The target is the phosphohistidine phosphatase SixA from Alteromonadaceae. Its site combines a basic pocket with neighboring loops and a largely nonpolar patch, and the binder is a helical miniprotein of 66 residues.

Target sequence: MKIFVMRHGEAQLLAANDMQRALTSFGQQQAKDSAQWLQTHYLDNSTIDLAFVSPYLRTKQTFAELATTLTTTEVEYTQDIIPSGIVSLAHDYLDTRLSVAPDTQNILFVSHMPFVSYFVDALCGTCRSPLFATGSIAVIEYDIKSSSGVLETHFQG

Starting binder: SRERRERQIRSTANTLVDEHAAERAIMAALASSGMSDESRFLAREALKQTRQNIRIAEQALRELLQ

Folding the sequences together gives this model.
Amino acid sequence: MKIFVMRHGEAQLLAANDMQRALTSFGQQQAKDSAQWLQTHYLDNSTIDLAFVSPYLRTKQTFAELATTLTTTEVEYTQDIIPSGIVSLAHDYLDTRLSVAPDTQNILFVSHMPFVSYFVDALCGTCRSPLFATGSIAVIEYDIKSSSGVLETHFQG
Amino acid sequence: SRERRERQIRSTANTLVDEHAAERAIMAALASSGMSDESRFLAREALKQTRQNIRIAEQALRELLQ
């Protein structure tokens, strides 16, 4: 099964508060480009079976751009993957969701730095803490039996 | 290329804003009552990581702007 870990597109630096920082026009285009990349290289005629999206405006907008190109079966907006999220708790929750849905093949996370960097490490059992550009996607081949995966590629948007 | 460098500057600026917001949220959680010892330990580890990311991103931005 594949896990796609995506950082939101470029966002405005200023807003009334951090949760309300919206994507720039460039950030919207980054999300569209990343959706096309996923469709071409990994999804073709397949769907995202399960998407986890941080409830921040910029992550919701990033997912909305993806949804114009990609079909998604189930979406959960969750506090577990906000910027201050705890990666071990999110990893445990993922495995719980997969234990009751063993046919799940394609999983998407739309989140933020620093979370996405540490989440890739948690999923892969590494300490590399890869940096994510805005709109970038890490692709992980994941094994539910070992609760771990291998980082296959990191598309920089 | 110049375009790649400019994108890296904007992405790093976005990272700094995200990391500072994460730091504030973690500190607010640690100041609240009722947090379990396990949650408090995990939050303190996340705080150290966020602060390290701020230092790394600040240095990266300084190098990109030279």

All structures and outcomes here are computed, and none is measured. At the start, binder D18 on helix 1 forms salt bridges with target R7, R21 and R58 and a hydrogen bond with target H8. Helix 2 lies along target I86 and Y118. Each mutant is built on, and compared with, the best design so far, called the incumbent. Mutations always refer to the binder.

## Position 21

Binder A21, on helix 1, packs against target D18. Is A21G predicted to be deleterious to binding?

No, it is advantageous, and this mutant becomes the incumbent. Glycine only grazes target D18, while binder N14 gains contact with target L13. Removing the methyl group may ease a tight approach, outweighing glycine's usual cost in a helix.

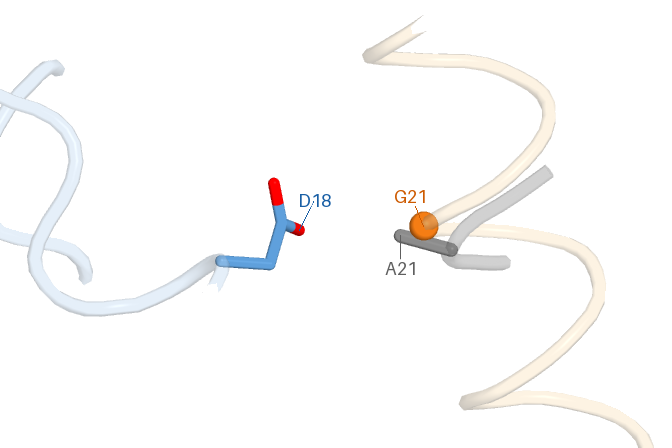
A21G is shown beside target D18, with the old side chain gray, the new one orange and target residues blue. Dashes in these pictures mark polar contacts in a single prediction; the text counts only contacts that most of the models share.

## Positions 15, 42 and 53

Binder T15 grazes target R7; on helix 2, L42 packs against target I86 and N53 grazes target P114. How does T15K+L42W+N53Y stack up against the incumbent on predicted binding?

Far behind it, with no reliable binding pose. Lysine near an arginine could be repelled, and the aromatic rings could crowd the interface, but no single mutation can be blamed.

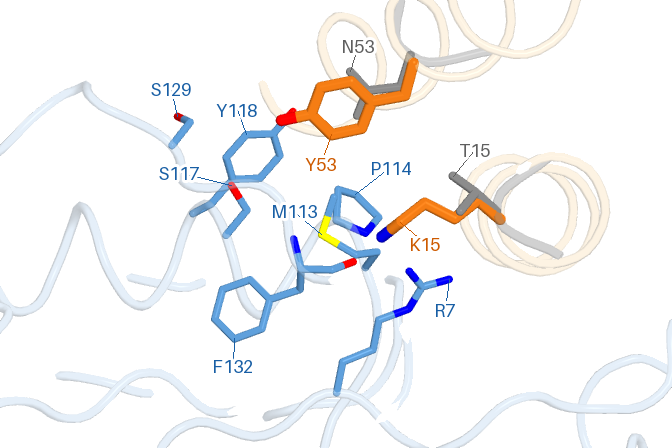
N53Y and T15K are overlaid on the earlier pose near target R7, P114 and Y118.

## Positions 14, 25 and 49

Binder N14 hydrogen-bonds to the backbone of target A11 and contacts E10 and L13. Binder A25 skims target Y56 and S84, and binder Q49 rests on target Y118. Imagine a version carrying N14Q+A25H+Q49W. How would its predicted affinity compare?

It is much lower, and no dependable pose emerges. The longer glutamine might misplace the hydrogen-bonding amide, though the other mutations could also be responsible.

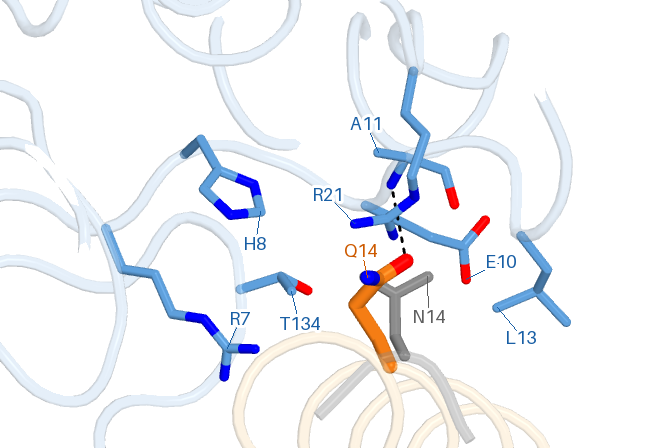
N14Q is shown among target E10, A11, L13 and R21.

## Positions 17 and 25

Binder V17, on helix 1, packs against target L13 and R21, while A25 lightly touches target Y56 and S84. Is V17A+A25H likely to harm binding?

Yes, the predicted harm is large, and the pose is again uncertain. A25H is common to this mutant and the previous one, which makes it a suspect without proving the case.

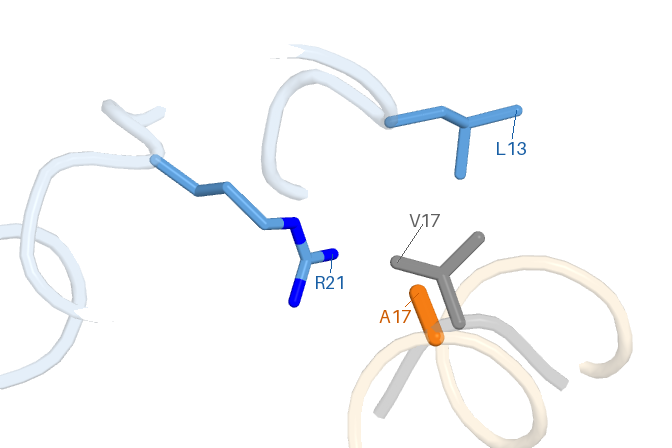
V17A is shown beside target L13 and R21.

## Positions 17 and 53

Binder V17 still contacts target L13 and R21, and N53 just reaches target P114. Is V17A+N53M a good or bad idea for binding?

A good idea: predicted affinity rises sharply, and both mutations enter the incumbent. M53 packs against target M113, P114, Y118, S129 and L131, and binder T50 gains contact with P114. A17 makes only faint contacts. A flexible, nonpolar side chain plausibly suits this greasy patch better than an amide, although the two mutations are not separated here.

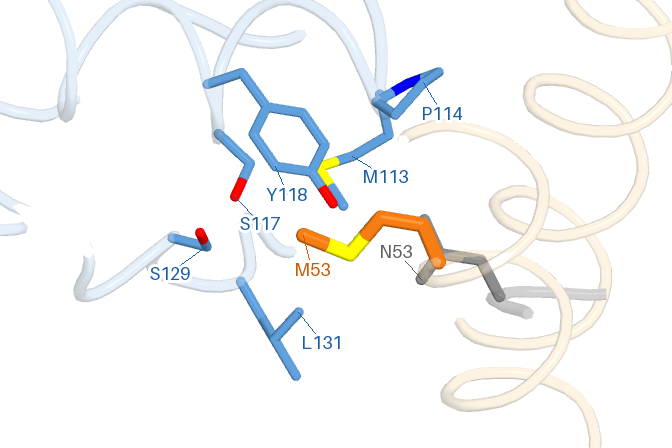
N53M is shown among target M113, P114, Y118 and L131.

## Position 50

Binder T50, on helix 2, packs against target P114. Does T50L raise, lower or preserve predicted binding?

It lowers it greatly. Leucine scarcely meets P114, and the pose shifts. Binder R10 loses its salt bridge to target E10, and binder T15 and D18 lose their hydrogen bonds to target R7 and H8. The larger side chain probably does not fit, displacing helix 1 as well.

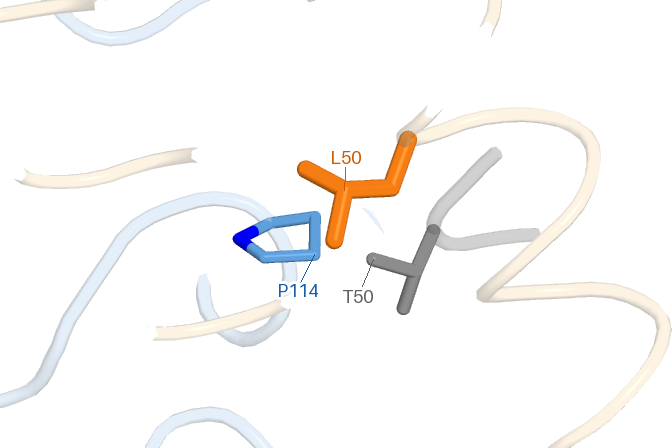
T50L is shown beside target P114.

## Positions 11, 19 and 53

On helix 1, S11 brushes target R7, A133 and T134, and E19 packs against target P114. Binder M53 covers the nonpolar patch. Is S11T+E19L+M53I predicted to be deleterious?

Yes, strongly. T11 now packs against target A133 and L19 adds target M113, while I53 gives up target S129 and L131. Binder A13 also leaves target L13. Crowding at 19 or shorter reach at 53 might contribute, but neither is isolated.

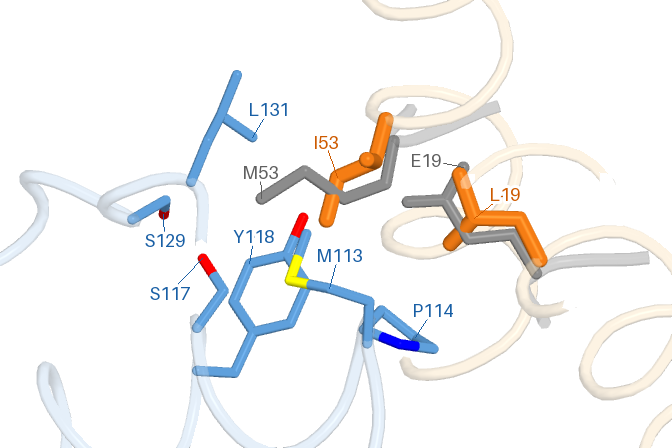
M53I and E19L are shown near target M113, P114, Y118 and L131.

## Histidine at 19

Binder E19 lies against target P114, with no salt bridge. How does E19H stack up against the incumbent on predicted binding?

Far behind it. Histidine contacts both target M113 and P114, but binder A13, N14 and M53 lose contacts with target L13, E10 and S129, respectively. The ring may act as a wedge that disturbs the fit elsewhere.

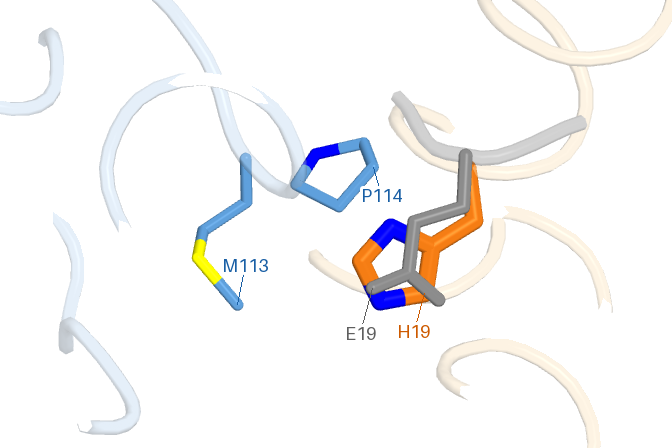
E19H is shown beside target M113 and P114.

## Serine at 19

Binder E19 remains against target P114. Imagine changing only this residue, through E19S. How would predicted affinity compare?

It is higher, and S19 joins the incumbent. Serine only brushes target M113 and P114, while binder A22 gains packing against target S84. Given the leucine and histidine results, this position appears to prefer a small residue. Removing a charge from nonpolar surroundings may also help.

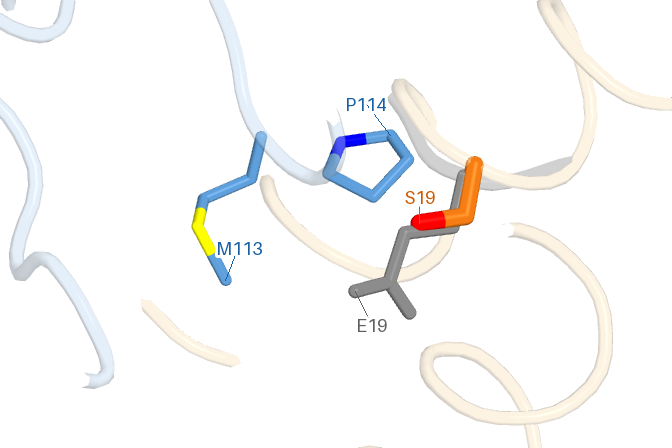
E19S is shown beside target M113 and P114.

## Positions 13, 25 and 43

Binder A13 packs against target L13, A25 grazes target S84, and A43 on helix 2 grazes target I86. Is A13R+A25D+A43K likely to harm binding?

No, it is predicted to help, and all three mutations enter the incumbent. R13 keeps the contact with target L13, D25 hydrogen-bonds to target Y56, and K43 stays marginal. Binder Q52 also gains a hydrogen bond to target Y118. These polar contacts may explain the gain, but the credit belongs to the set.

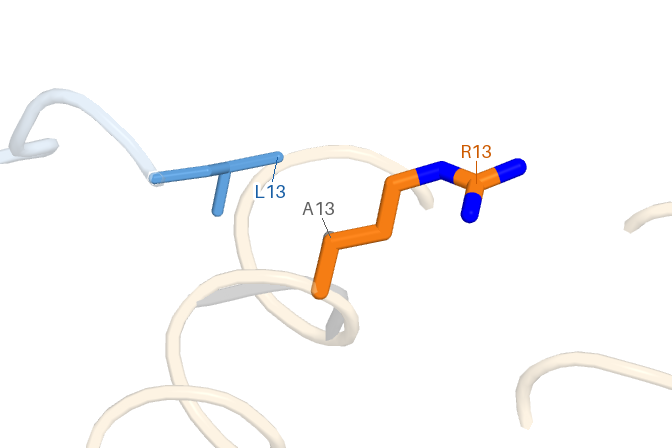
A13R is shown beside target L13.

## Position 53

Binder M53 packs against target M113, P114, Y118 and L131. Is M53V a good or bad idea for binding?

Neither: predicted binding holds steady, so the incumbent stays. Valine loses target L131 but keeps the other partners. Nonpolar coverage of the patch's center seems to matter more than reach, which also weakens the case against M53I.

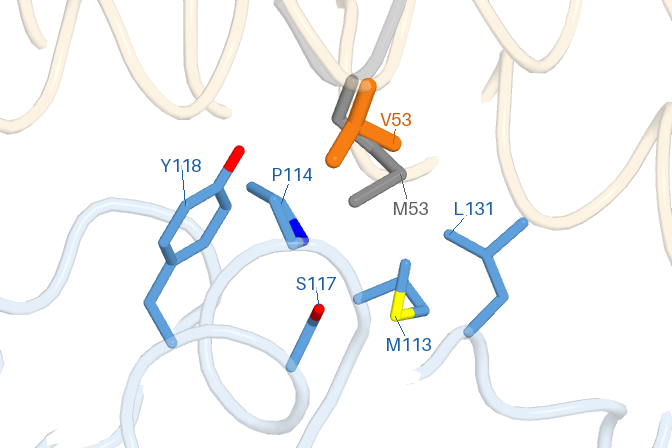
M53V is shown among target M113, P114, Y118 and L131.

## Position 49

Binder Q49 packs against target Y118 and shares a backbone hydrogen bond with it. Does Q49M raise, lower or preserve predicted binding?

It preserves it, and Q49 is retained. Methionine keeps both interactions, although binder Q52 loses its hydrogen bond to Y118. The glutamine amide therefore looks dispensable.

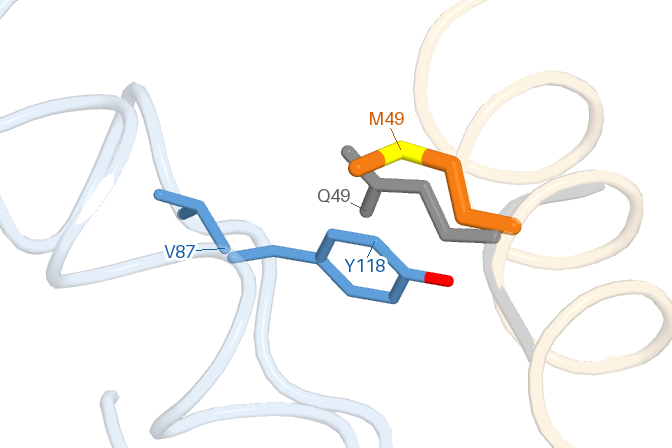
Q49M is shown near target V87 and Y118.

## Positions 10 and 49

Binder R10, on helix 1, forms a salt bridge with target E10, and Q49 rests on target Y118. Is R10A+Q49R predicted to be deleterious?

No, it is neutral, and the incumbent stands. R49 keeps the packing and backbone bond, while the salt bridge disappears, along with the contacts of binder T50 and Q52. That bridge may be worth little, as is common at protein surfaces, unless R49 compensates.

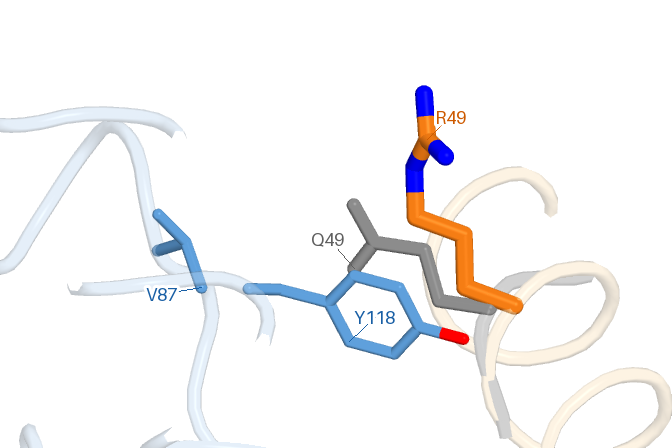
Q49R is shown near target V87 and Y118.

## Positions 7, 14 and 22

Binder R7 packs against target F26, N14 hydrogen-bonds to target R21 and the A11 backbone, and A22 packs against target P83 and S84. How does R7I+N14T+A22H stack up on predicted binding?

Far behind the incumbent. I7 has no lasting contact, T14 loses both hydrogen bonds, and H22 keeps only P83. Binder D18 also loses its bond to target H8. The weakened polar network is a plausible cause, though no mutation is tested alone.

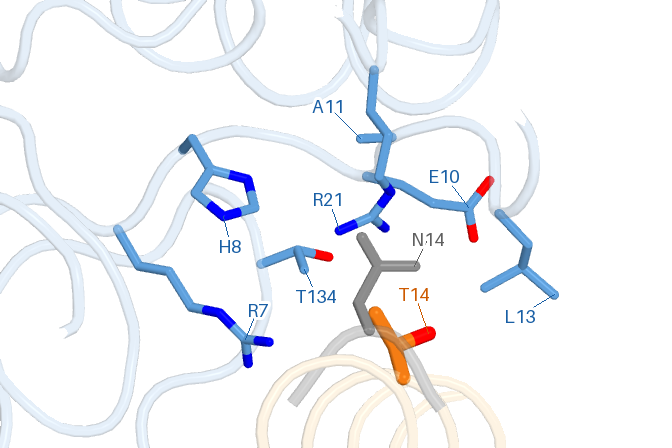
N14T is shown among target H8, E10, A11, R21 and T134.

## Position 52

Binder Q52, on helix 2, hydrogen-bonds to target Y118. Imagine a version differing only by Q52M. How would its predicted affinity compare?

It is roughly unchanged, and Q52 stays. Methionine loses the bond and only skims Y118, suggesting that this bond contributes little.

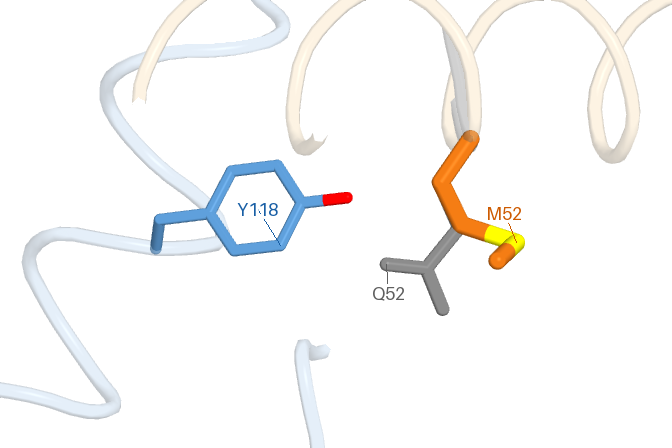
Q52M is shown beside target Y118.

## Position 17

Binder A17 lightly touches target L13, D18 and R21. Is the reversion A17V likely to harm binding?

No, it is predicted to be neutral, so A17 remains. Valine regains packing against target R21 without benefit. This points to N53M as the likely source of the V17A+N53M gain, although the background has since changed.

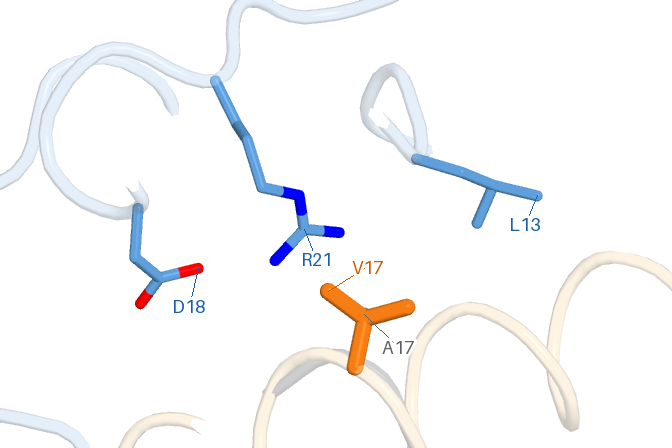
A17V is shown near target L13, D18 and R21.

## Positions 25 and 49

Binder D25 hydrogen-bonds to target Y56, and Q49 lies against target Y118. Is D25Y+Q49W a good or bad idea for binding?

Neither: predicted binding stays level, and the incumbent is kept. Y25 trades the hydrogen bond for packing against target I82 and S84, while W49 preserves the contacts with Y118. Both positions accept large rings here, so bulk alone does not explain the earlier A25H results.

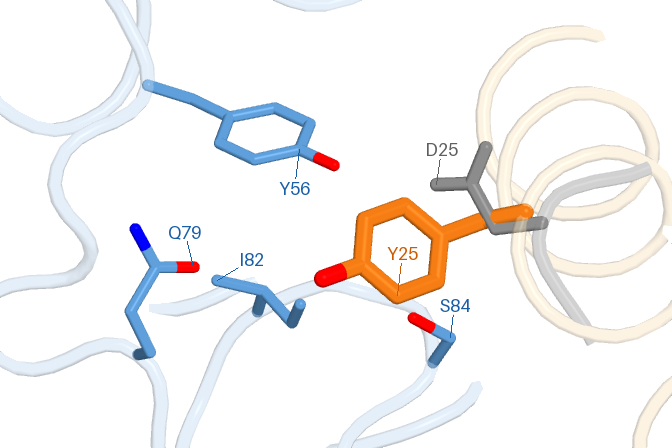
D25Y is shown near target Y56, I82 and S84.

## What the target wants

The best design carries A13R+V17A+E19S+A21G+A25D+A43K+N53M. It has a confidently modelled interface and is predicted to bind far better than the start.

Final binder: SRERRERQIRSTRNTLADSHGAERDIMAALASSGMSDESRFLKREALKQTRQMIRIAEQALRELLQ

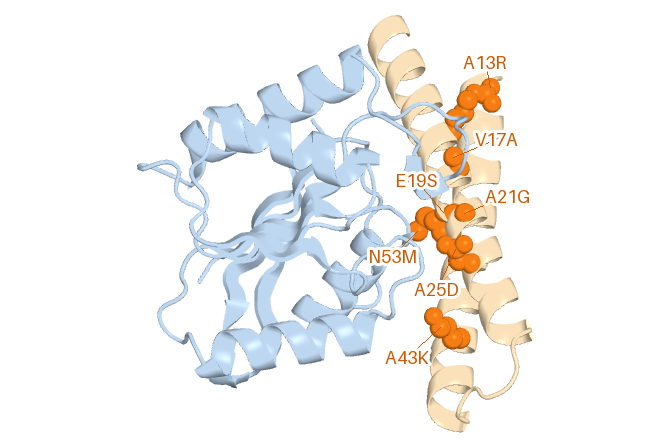
The final complex shows the target in pale blue, the binder in pale orange and the changed side chains as orange spheres.

On helix 1, the predictions favor keeping binder D18 in the basic pocket of target R7, R21 and R58, supported by hydrogen bonds from binder N14 and T15. D18 is never mutated, so its importance is inferred from its contacts. Nearby, small residues do best: serine at binder position 19 and glycine at 21.

On helix 2, they favor methionine or valine at binder position 53, against target M113, P114 and Y118, with threonine kept at 50. Binder positions 10, 17, 25, 49 and 52 look more forgiving.

The clearest things to avoid are histidine at 19 and leucine at 50, both beside target P114. Leucine at 19, histidine at 25 and replacements of N14 also warrant caution, though they appear only in combinations.